Designing a minibinder for the bacterial carbon storage regulator, CsrA

Target sequence: MQTEKITVRQPESGKTLEVVVLSKRADHIEVVIGEGVHSVKCDLSPSRNGLLYVGKVMGREIIYERSREQVQADIDRLNPLLRESKRR

Starting binder: QSRFLRRLAALSERAKRFIAEYYRENPREYNSRSGIEVTFRVDGEERTRPLSKRVLRILRGKALTLARAFGDDEAELARSIEELIRAA

The predicted pose of the binder on its target:
């Protein structure tokens, strides 16, 4: 089992937190805050200009400061055979 | 009506949405036979869910995870859930 962690920012406070990636696609990233049975899931979607990802947890905004293009490149680097087999 | 049902009905919209999110993320819990079937409004629709002490303790832990990440509003959420546990 491979576990990926990313850092997200709370734009209101400037604070960062580390979250665990459940799934990663260029158009949608699922993450969890915390660990185990007490973790909280959050969905991240690309911003309108594609320069970052945005999600909300209990009305609080979090951002992942990575572009859609960067995330697609990350996916391609980690899973080149999977991308080739999907082909479209 | 019981103290539990009064406290459940008095939950904020944010708290009700938090509980509803748990079942959206954990659809197998929707069919659980343990817990008390409770109905509450989310997004203008009534939803019925099996709410047990086990589920409430999970929700309290998730609220505490969010309190550590964000702050006081989430700590208040954890206290509201603790009151439900004591009333159940």
């Amino acid at each position: 089992m491979q576990t990926e962690k990313i850092t997200v920012r709370q734009p209101e406070s400037g604070k960062t937190l580390e979250v665990v990636v459940l799934s990663k696609r260029a158009d949608h990233i699922e993450v969890v805050i915390g660990e185990g049975v007490h973790s909280v899931k959050c969905d991240l979607s690309p911003s309108r200009n594609g320069l970052l990802y945005v999600g909300k947890v209990m009305g609080r905004e979090i951002i992942y400061e990575r572009s859609r293009e960067q995330v697609q490149a990350d996916i391609d680097r980690l899973n080149p055979l999977l991308r080739e087999s999907k082909r479209r | 009506q019981s103290r539990f049902l009064r406290r459940l009905a008095a939950l904020s919209e944010r708290a009700k949405r938090f509980i509803a999110e748990y079942y959206r993320e954990n659809p197998r819990e929707y069919n659980s036979r343990s817990g008390i079937e409770v109905t509450f409004r989310v997004d203008g629709e009534e939803r019925t869910r099996p709410l047990s002490k086990r589920v409430l303790r999970i929700l309290r832990g998730k609220a505490l995870t969010l309190a550590r990440a964000f702050g006081d509003d989430e700590a208040e959420l954890a206290r509201s859930i603790e009151e439900l546990i004591r009333a159940a």

All structures and changes in binding described here come from calculation, not experiment.

1. What follows from Y22M+E25A+R47V in the binder, where E25 of helix 1 rests against target K41 and the other two have no lasting contact? The predicted effect is positive, and this candidate becomes the incumbent. A25 lets go of target K41, M22 meets target V40, and binder E21 gains a hydrogen bond to the backbone of target M58. Flexible, nonpolar methionine plausibly suits the valine, though no substitution can be credited alone.

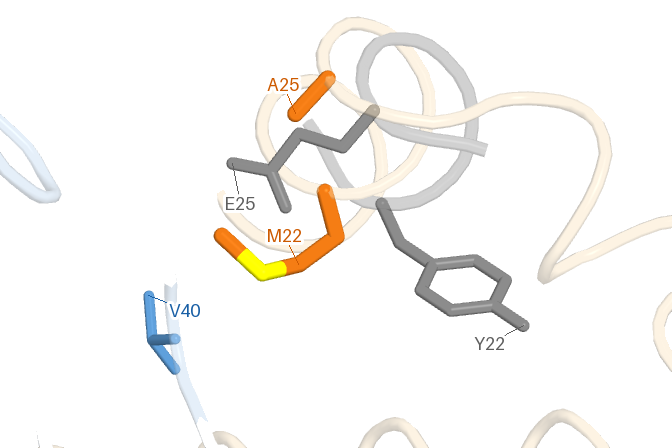
E25A and Y22M near target V40, with old side chains gray, new ones orange and target residues blue. The close-ups each come from a single predicted structure, whose polar contacts are dashed; the text counts only contacts that most of the models share.

2. Binder F18 and E21 touch target M58, while K62 in helix 2 lies against target H38 and V40 and hydrogen-bonds to the backbone of V37 and S39. How does F18W+E21L+K62Q fare? It is predicted to bind more weakly than the incumbent. The side-chain contacts survive, but the bonds to target M58 and V37 disappear, which may explain the loss. Leucine's side chain cannot hydrogen-bond at all.

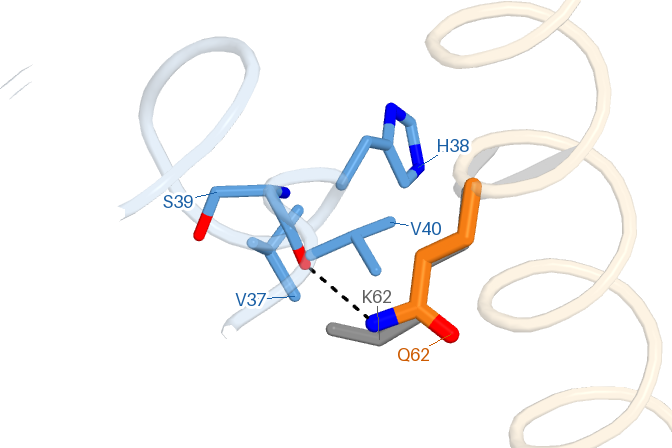
K62Q beside target V37, H38, S39 and V40.

3. What about R14F+E29W+K62N, replacing that lysine, a helix 1 arginine near target R60 and a loop glutamate grazing target V37? The calculation disfavors it. F14 meets target M58, and N62 bonds to the backbone of target H38 and S39. Asparagine, however, seems too short to lie along target H38 and V40 as lysine does.

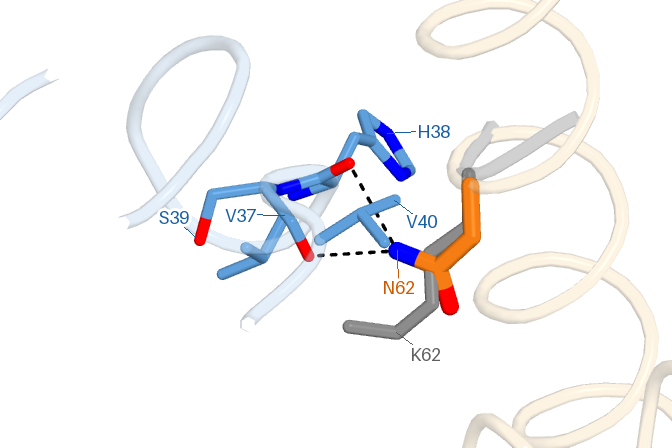
K62N with target V37 through V40.

4. Binder E21 bonds to target M58, E29 grazes target V37, and I58 in helix 2 leans on that valine. What does E21L+E29F+I58Y do? It is predicted to destabilize the complex greatly. The binder shifts, none of the new side chains makes firm contact, and its F18 leaves target M58. Losing a hydrogen bond and a compact nonpolar contact together may unseat both helices.

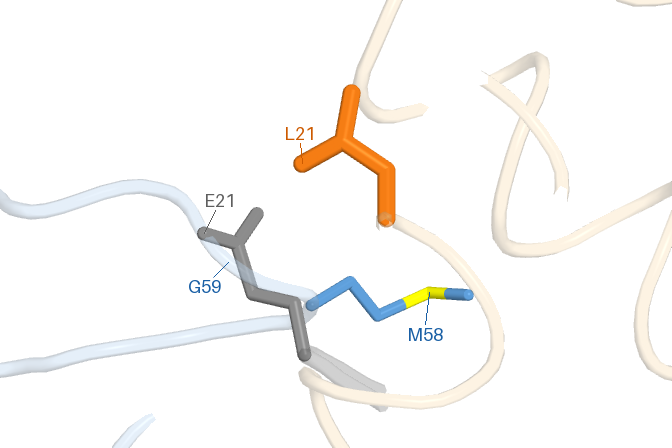
E21L near target M58 and G59.

5. How does M22Q+K62R compare, given that both old residues touch target V40 and the lysine also bonds to the target backbone? The predicted effect is negative. Q22 only brushes target V40, and R62 keeps the bond to target V37 but loses that to S39. The valine probably prefers a nonpolar neighbor, and positive charge alone may not reproduce lysine's fit.

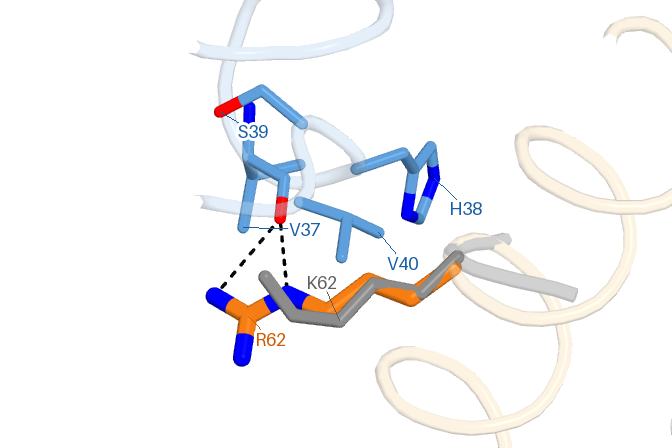
K62R alongside target V37 through V40.

6. Binder R14 sits near target R60, R57 in helix 2 skims target H38, and K62 bonds to the backbone on either side of that histidine. What comes of R14H+R57L+K62Y? This candidate is strongly disfavored by the calculation. H14 and L57 contribute little contact, and Y62 covers target H38 and V40 without those bonds. Binder E21 also loses its bond, and T65 and L66 part from target I33 and V57, suggesting a wider disturbance of the fit.

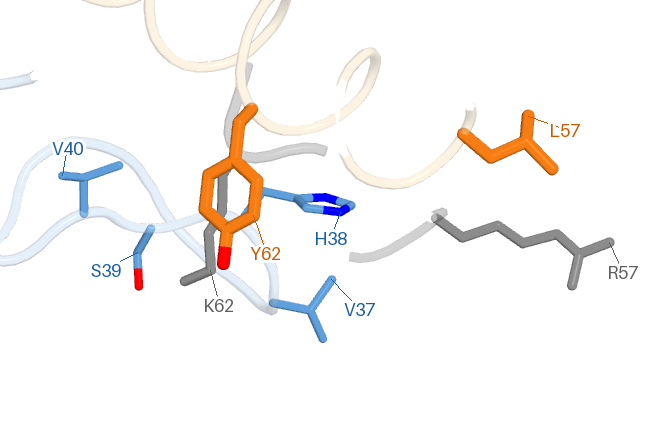
K62Y and R57L with target V37 through V40.

7. In a binder loop, E74 forms a salt bridge with target R60, while elsewhere R17 grazes target M58 and I58 touches target V37. Where does R17L+I58A+E74K lead? It is predicted to bind much more weakly. K74 reaches target M58 but puts a positive charge beside R60, and A58 gives up target V37. Repulsion and lost packing probably outweigh a new bridge from binder D72 to target R60.

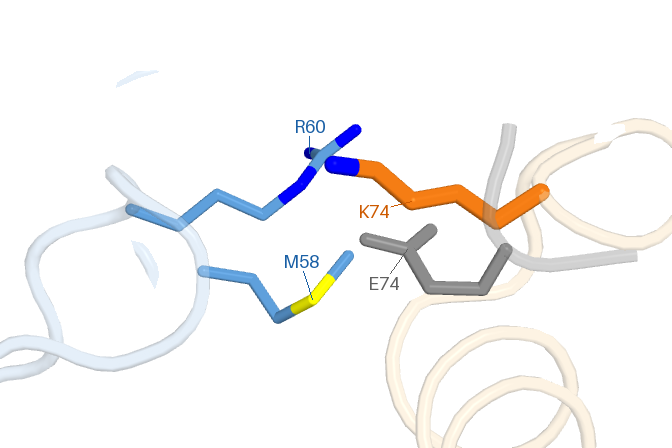
E74K near target M58 and R60.

8. What happens with A69R+E74R, which replaces the same bridging glutamate and a helix 2 alanine lightly touching target Q10, L17 and I33? The pair is predicted to be very harmful. R69 lies against target I33, while R74 contacts target M58 and R60 and bonds to the methionine's backbone. These additions apparently cannot repay the exchange of a salt bridge for like charges.

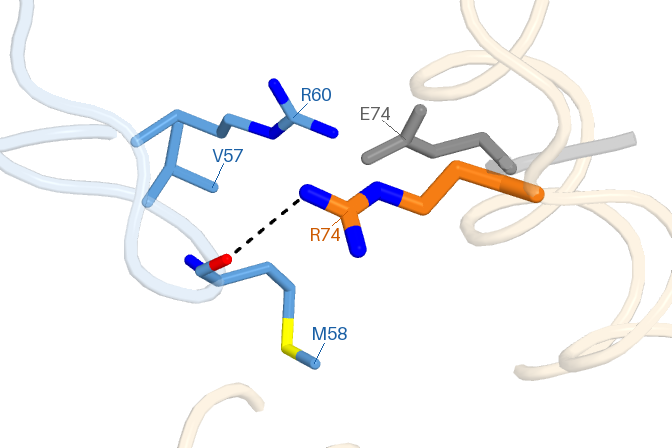
E74R with target V57, M58 and R60.

9. In helix 2, K62 holds the target backbone and L66 nestles against target V40 and V57. What is the effect of K62V+L66S? The predicted effect is strongly negative, and the binder cannot be placed reliably. New contacts are therefore unknown, but valine cannot supply lysine's hydrogen bonds, and small, polar serine is probably a poor partner for two valines.

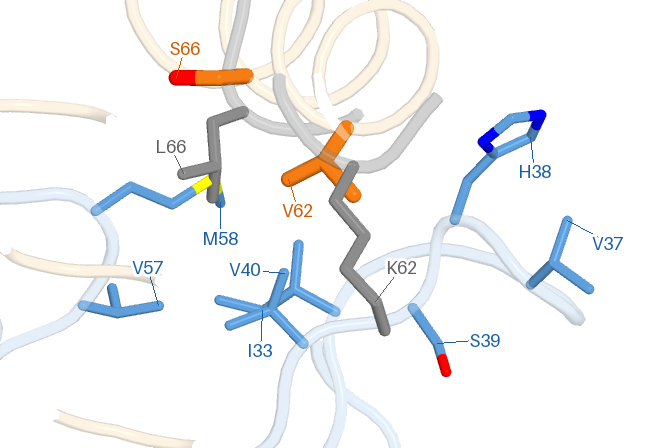
K62V and L66S with target residues including H38, S39, V40 and V57.

10. How does R14A+F18R+K62Q perform, altering the arginine near target R60, the ring against target M58 and the backbone-binding lysine? The calculation heavily disfavors it and yields no trustworthy arrangement. K62Q still allows a defined complex in candidate 2, so suspicion falls on its companions, particularly a charged residue where phenylalanine covers a methionine.

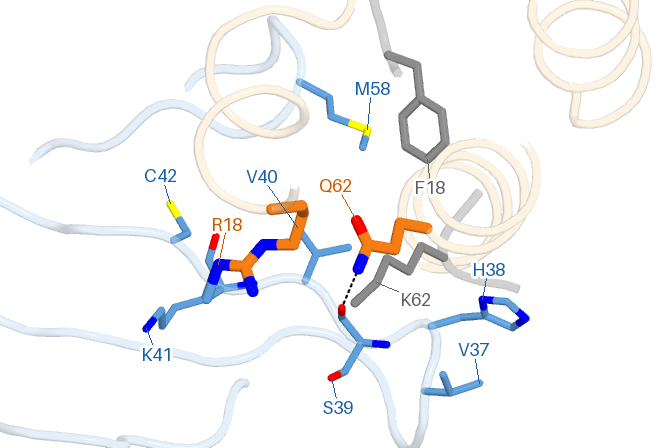
K62Q and F18R with target V37 through C42 and M58.

11. Binder F70 in helix 2 sits among target Q10, I33, V57, R60 and I62. Binder T65 touches target I33 and bonds to the H38 backbone, and E21 bonds to target M58. What does E21W+T65E+F70D bring? A large destabilization is predicted, with no dependable placement. Putting acids against a mostly hydrophobic patch is a likely cause, since burying charge is costly.

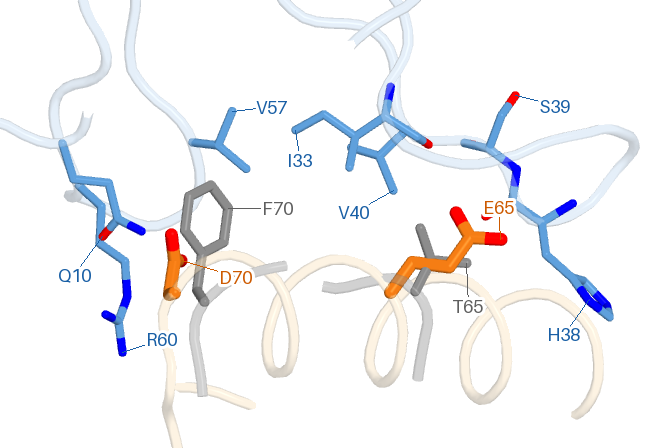
F70D and T65E overlaid with target residues including Q10, I33, H38, V57 and R60.

12. Binder R7 and A10 in helix 1 and R86 in helix 3 have no lasting target contact. Does R7L+A10G+R86A matter? It is predicted to be harmless but no real gain, so the incumbent stays. The new residues also stay clear of the target, which probably explains the indifference.

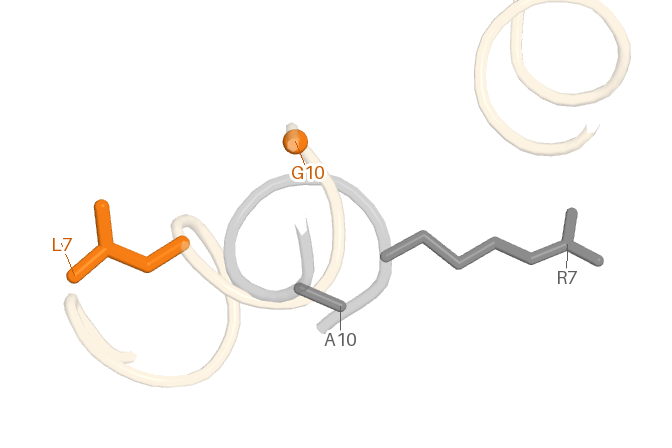
R7L and A10G, with no target residue close enough to draw.

13. What results from I58F+G61S+F70I, where I58 touches target V37, G61 skims target H38, and F70 covers the patch around target I33? Much weaker binding is predicted, and the binder's position becomes uncertain. Isoleucine is nonpolar but may lack the ring's reach, although the larger residues at binder positions 58 and 61 could also be responsible.

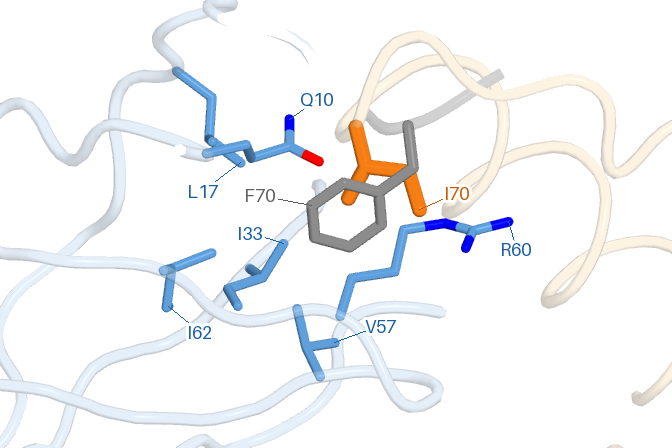
F70I among target Q10, L17, I33, V57, R60 and I62.

14. R28E+E74D changes a loop arginine with no regular target partner and the glutamate bridging to target R60. Which way does it go? It is predicted to stabilize the complex and becomes the incumbent. D74 keeps the bridge, while E28 stays out of contact. The shorter acid may hold the arginine with less flexibility, but the contacts do not explain the gain.

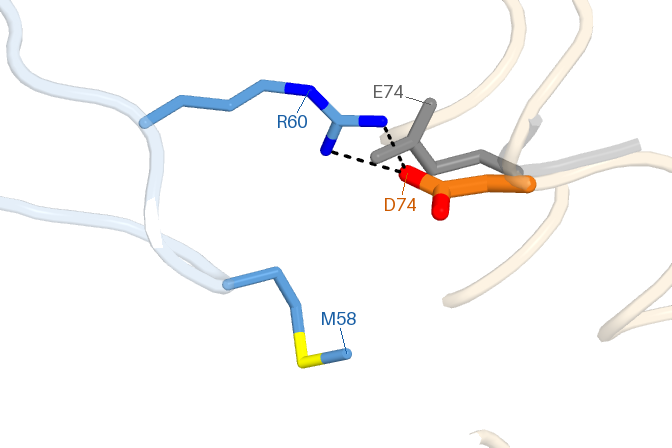
E74D beside target M58 and R60.

15. Binder A25, G61 and D73 only brush target K41, H38 and R60, respectively. How does A25D+G61E+D73E turn out? It is predicted to be harmful. D25 still hardly reaches target K41, E61 settles against target H38, and E73 bridges to target R60. Binder I58 loses target V37, however, perhaps because a side chain in place of glycine crowds that corner.

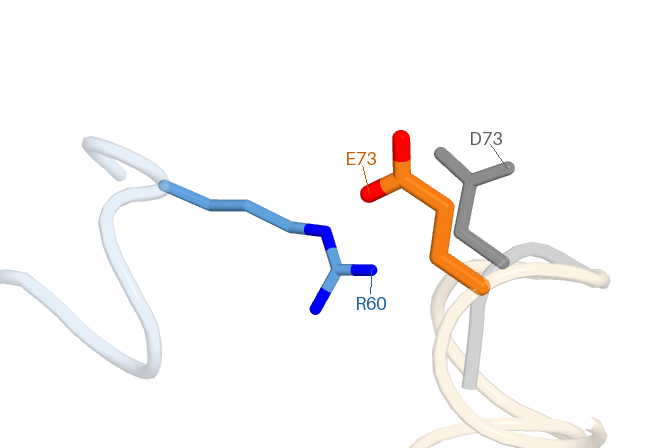
D73E next to target R60.

16. What of L11M+I36V+R41E, at sites in helix 1 and strand 1 that make no sustained target contact? This candidate is predicted to bind more tightly and takes over as incumbent. The new residues remain off the interface, yet the backbone of binder A25 now hydrogen-bonds to target K41, and binder D72 bridges to target R60. Any benefit seems indirect, perhaps through a small adjustment of the fold.

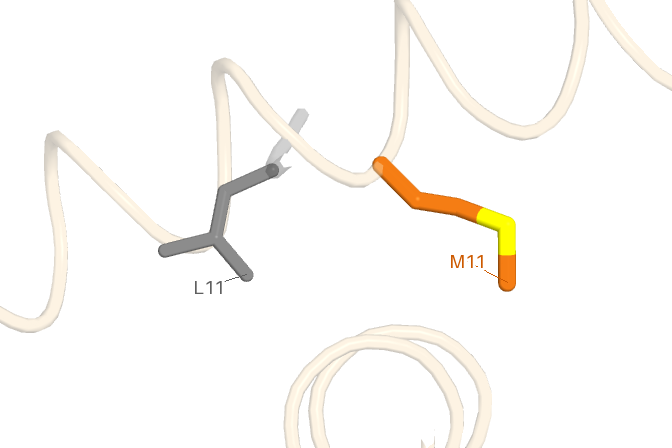
L11M, with no target residue near enough to show.

17. Binder A10 in helix 1 and S80 and R86 in helix 3 likewise lack stable target partners. What does A10S+S80E+R86A do? The predicted effect is negative, so the incumbent stands. None of the new residues engages the target, but binder D72 loses its bridge to target R60. That may account for the decline, though how the substitutions cause it is unclear.

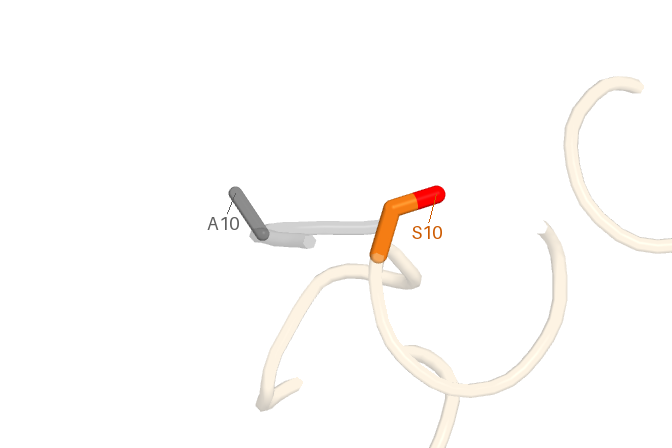
A10S, with no target residue within drawing range.

The best design is candidate 16, which carries L11M+Y22M+E25A+R28E+I36V+R41E+R47V+E74D and is predicted to bind far more tightly than the starting binder.

Final binder: QSRFLRRLAAMSERAKRFIAEMYRANPEEYNSRSGVEVTFEVDGEEVTRPLSKRVLRILRGKALTLARAFGDDDAELARSIEELIRAA

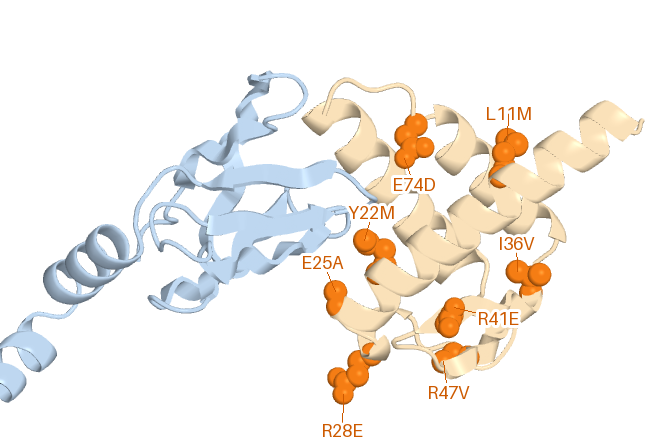
The final complex, with the target pale blue, the binder pale orange and side chains that differ from the start as orange spheres.

Against CsrA, the predictions favor nonpolar contacts from two binder helices. Helix 2 places phenylalanine 70 on the patch around target I33, V57 and I62, leucine 66 on target V40, V57 and M58, and isoleucine 58 on target V37. Helix 1 adds phenylalanine 18 on target M58 and methionine 22 on target V40. Around these, binder K62, T65 and E21 hydrogen-bond to the target backbone at S39, H38 and M58, respectively, and binder D72 and D74 pair with target R60.

Because the substitutions come in groups, preferences at single positions remain inferences. With that caution, the predictions favor keeping lysine at binder position 62 and an acid at 74, and avoiding positive charge at 74, polar or charged replacements at 18, 22, 66 and 70, and added bulk at 58 and 61.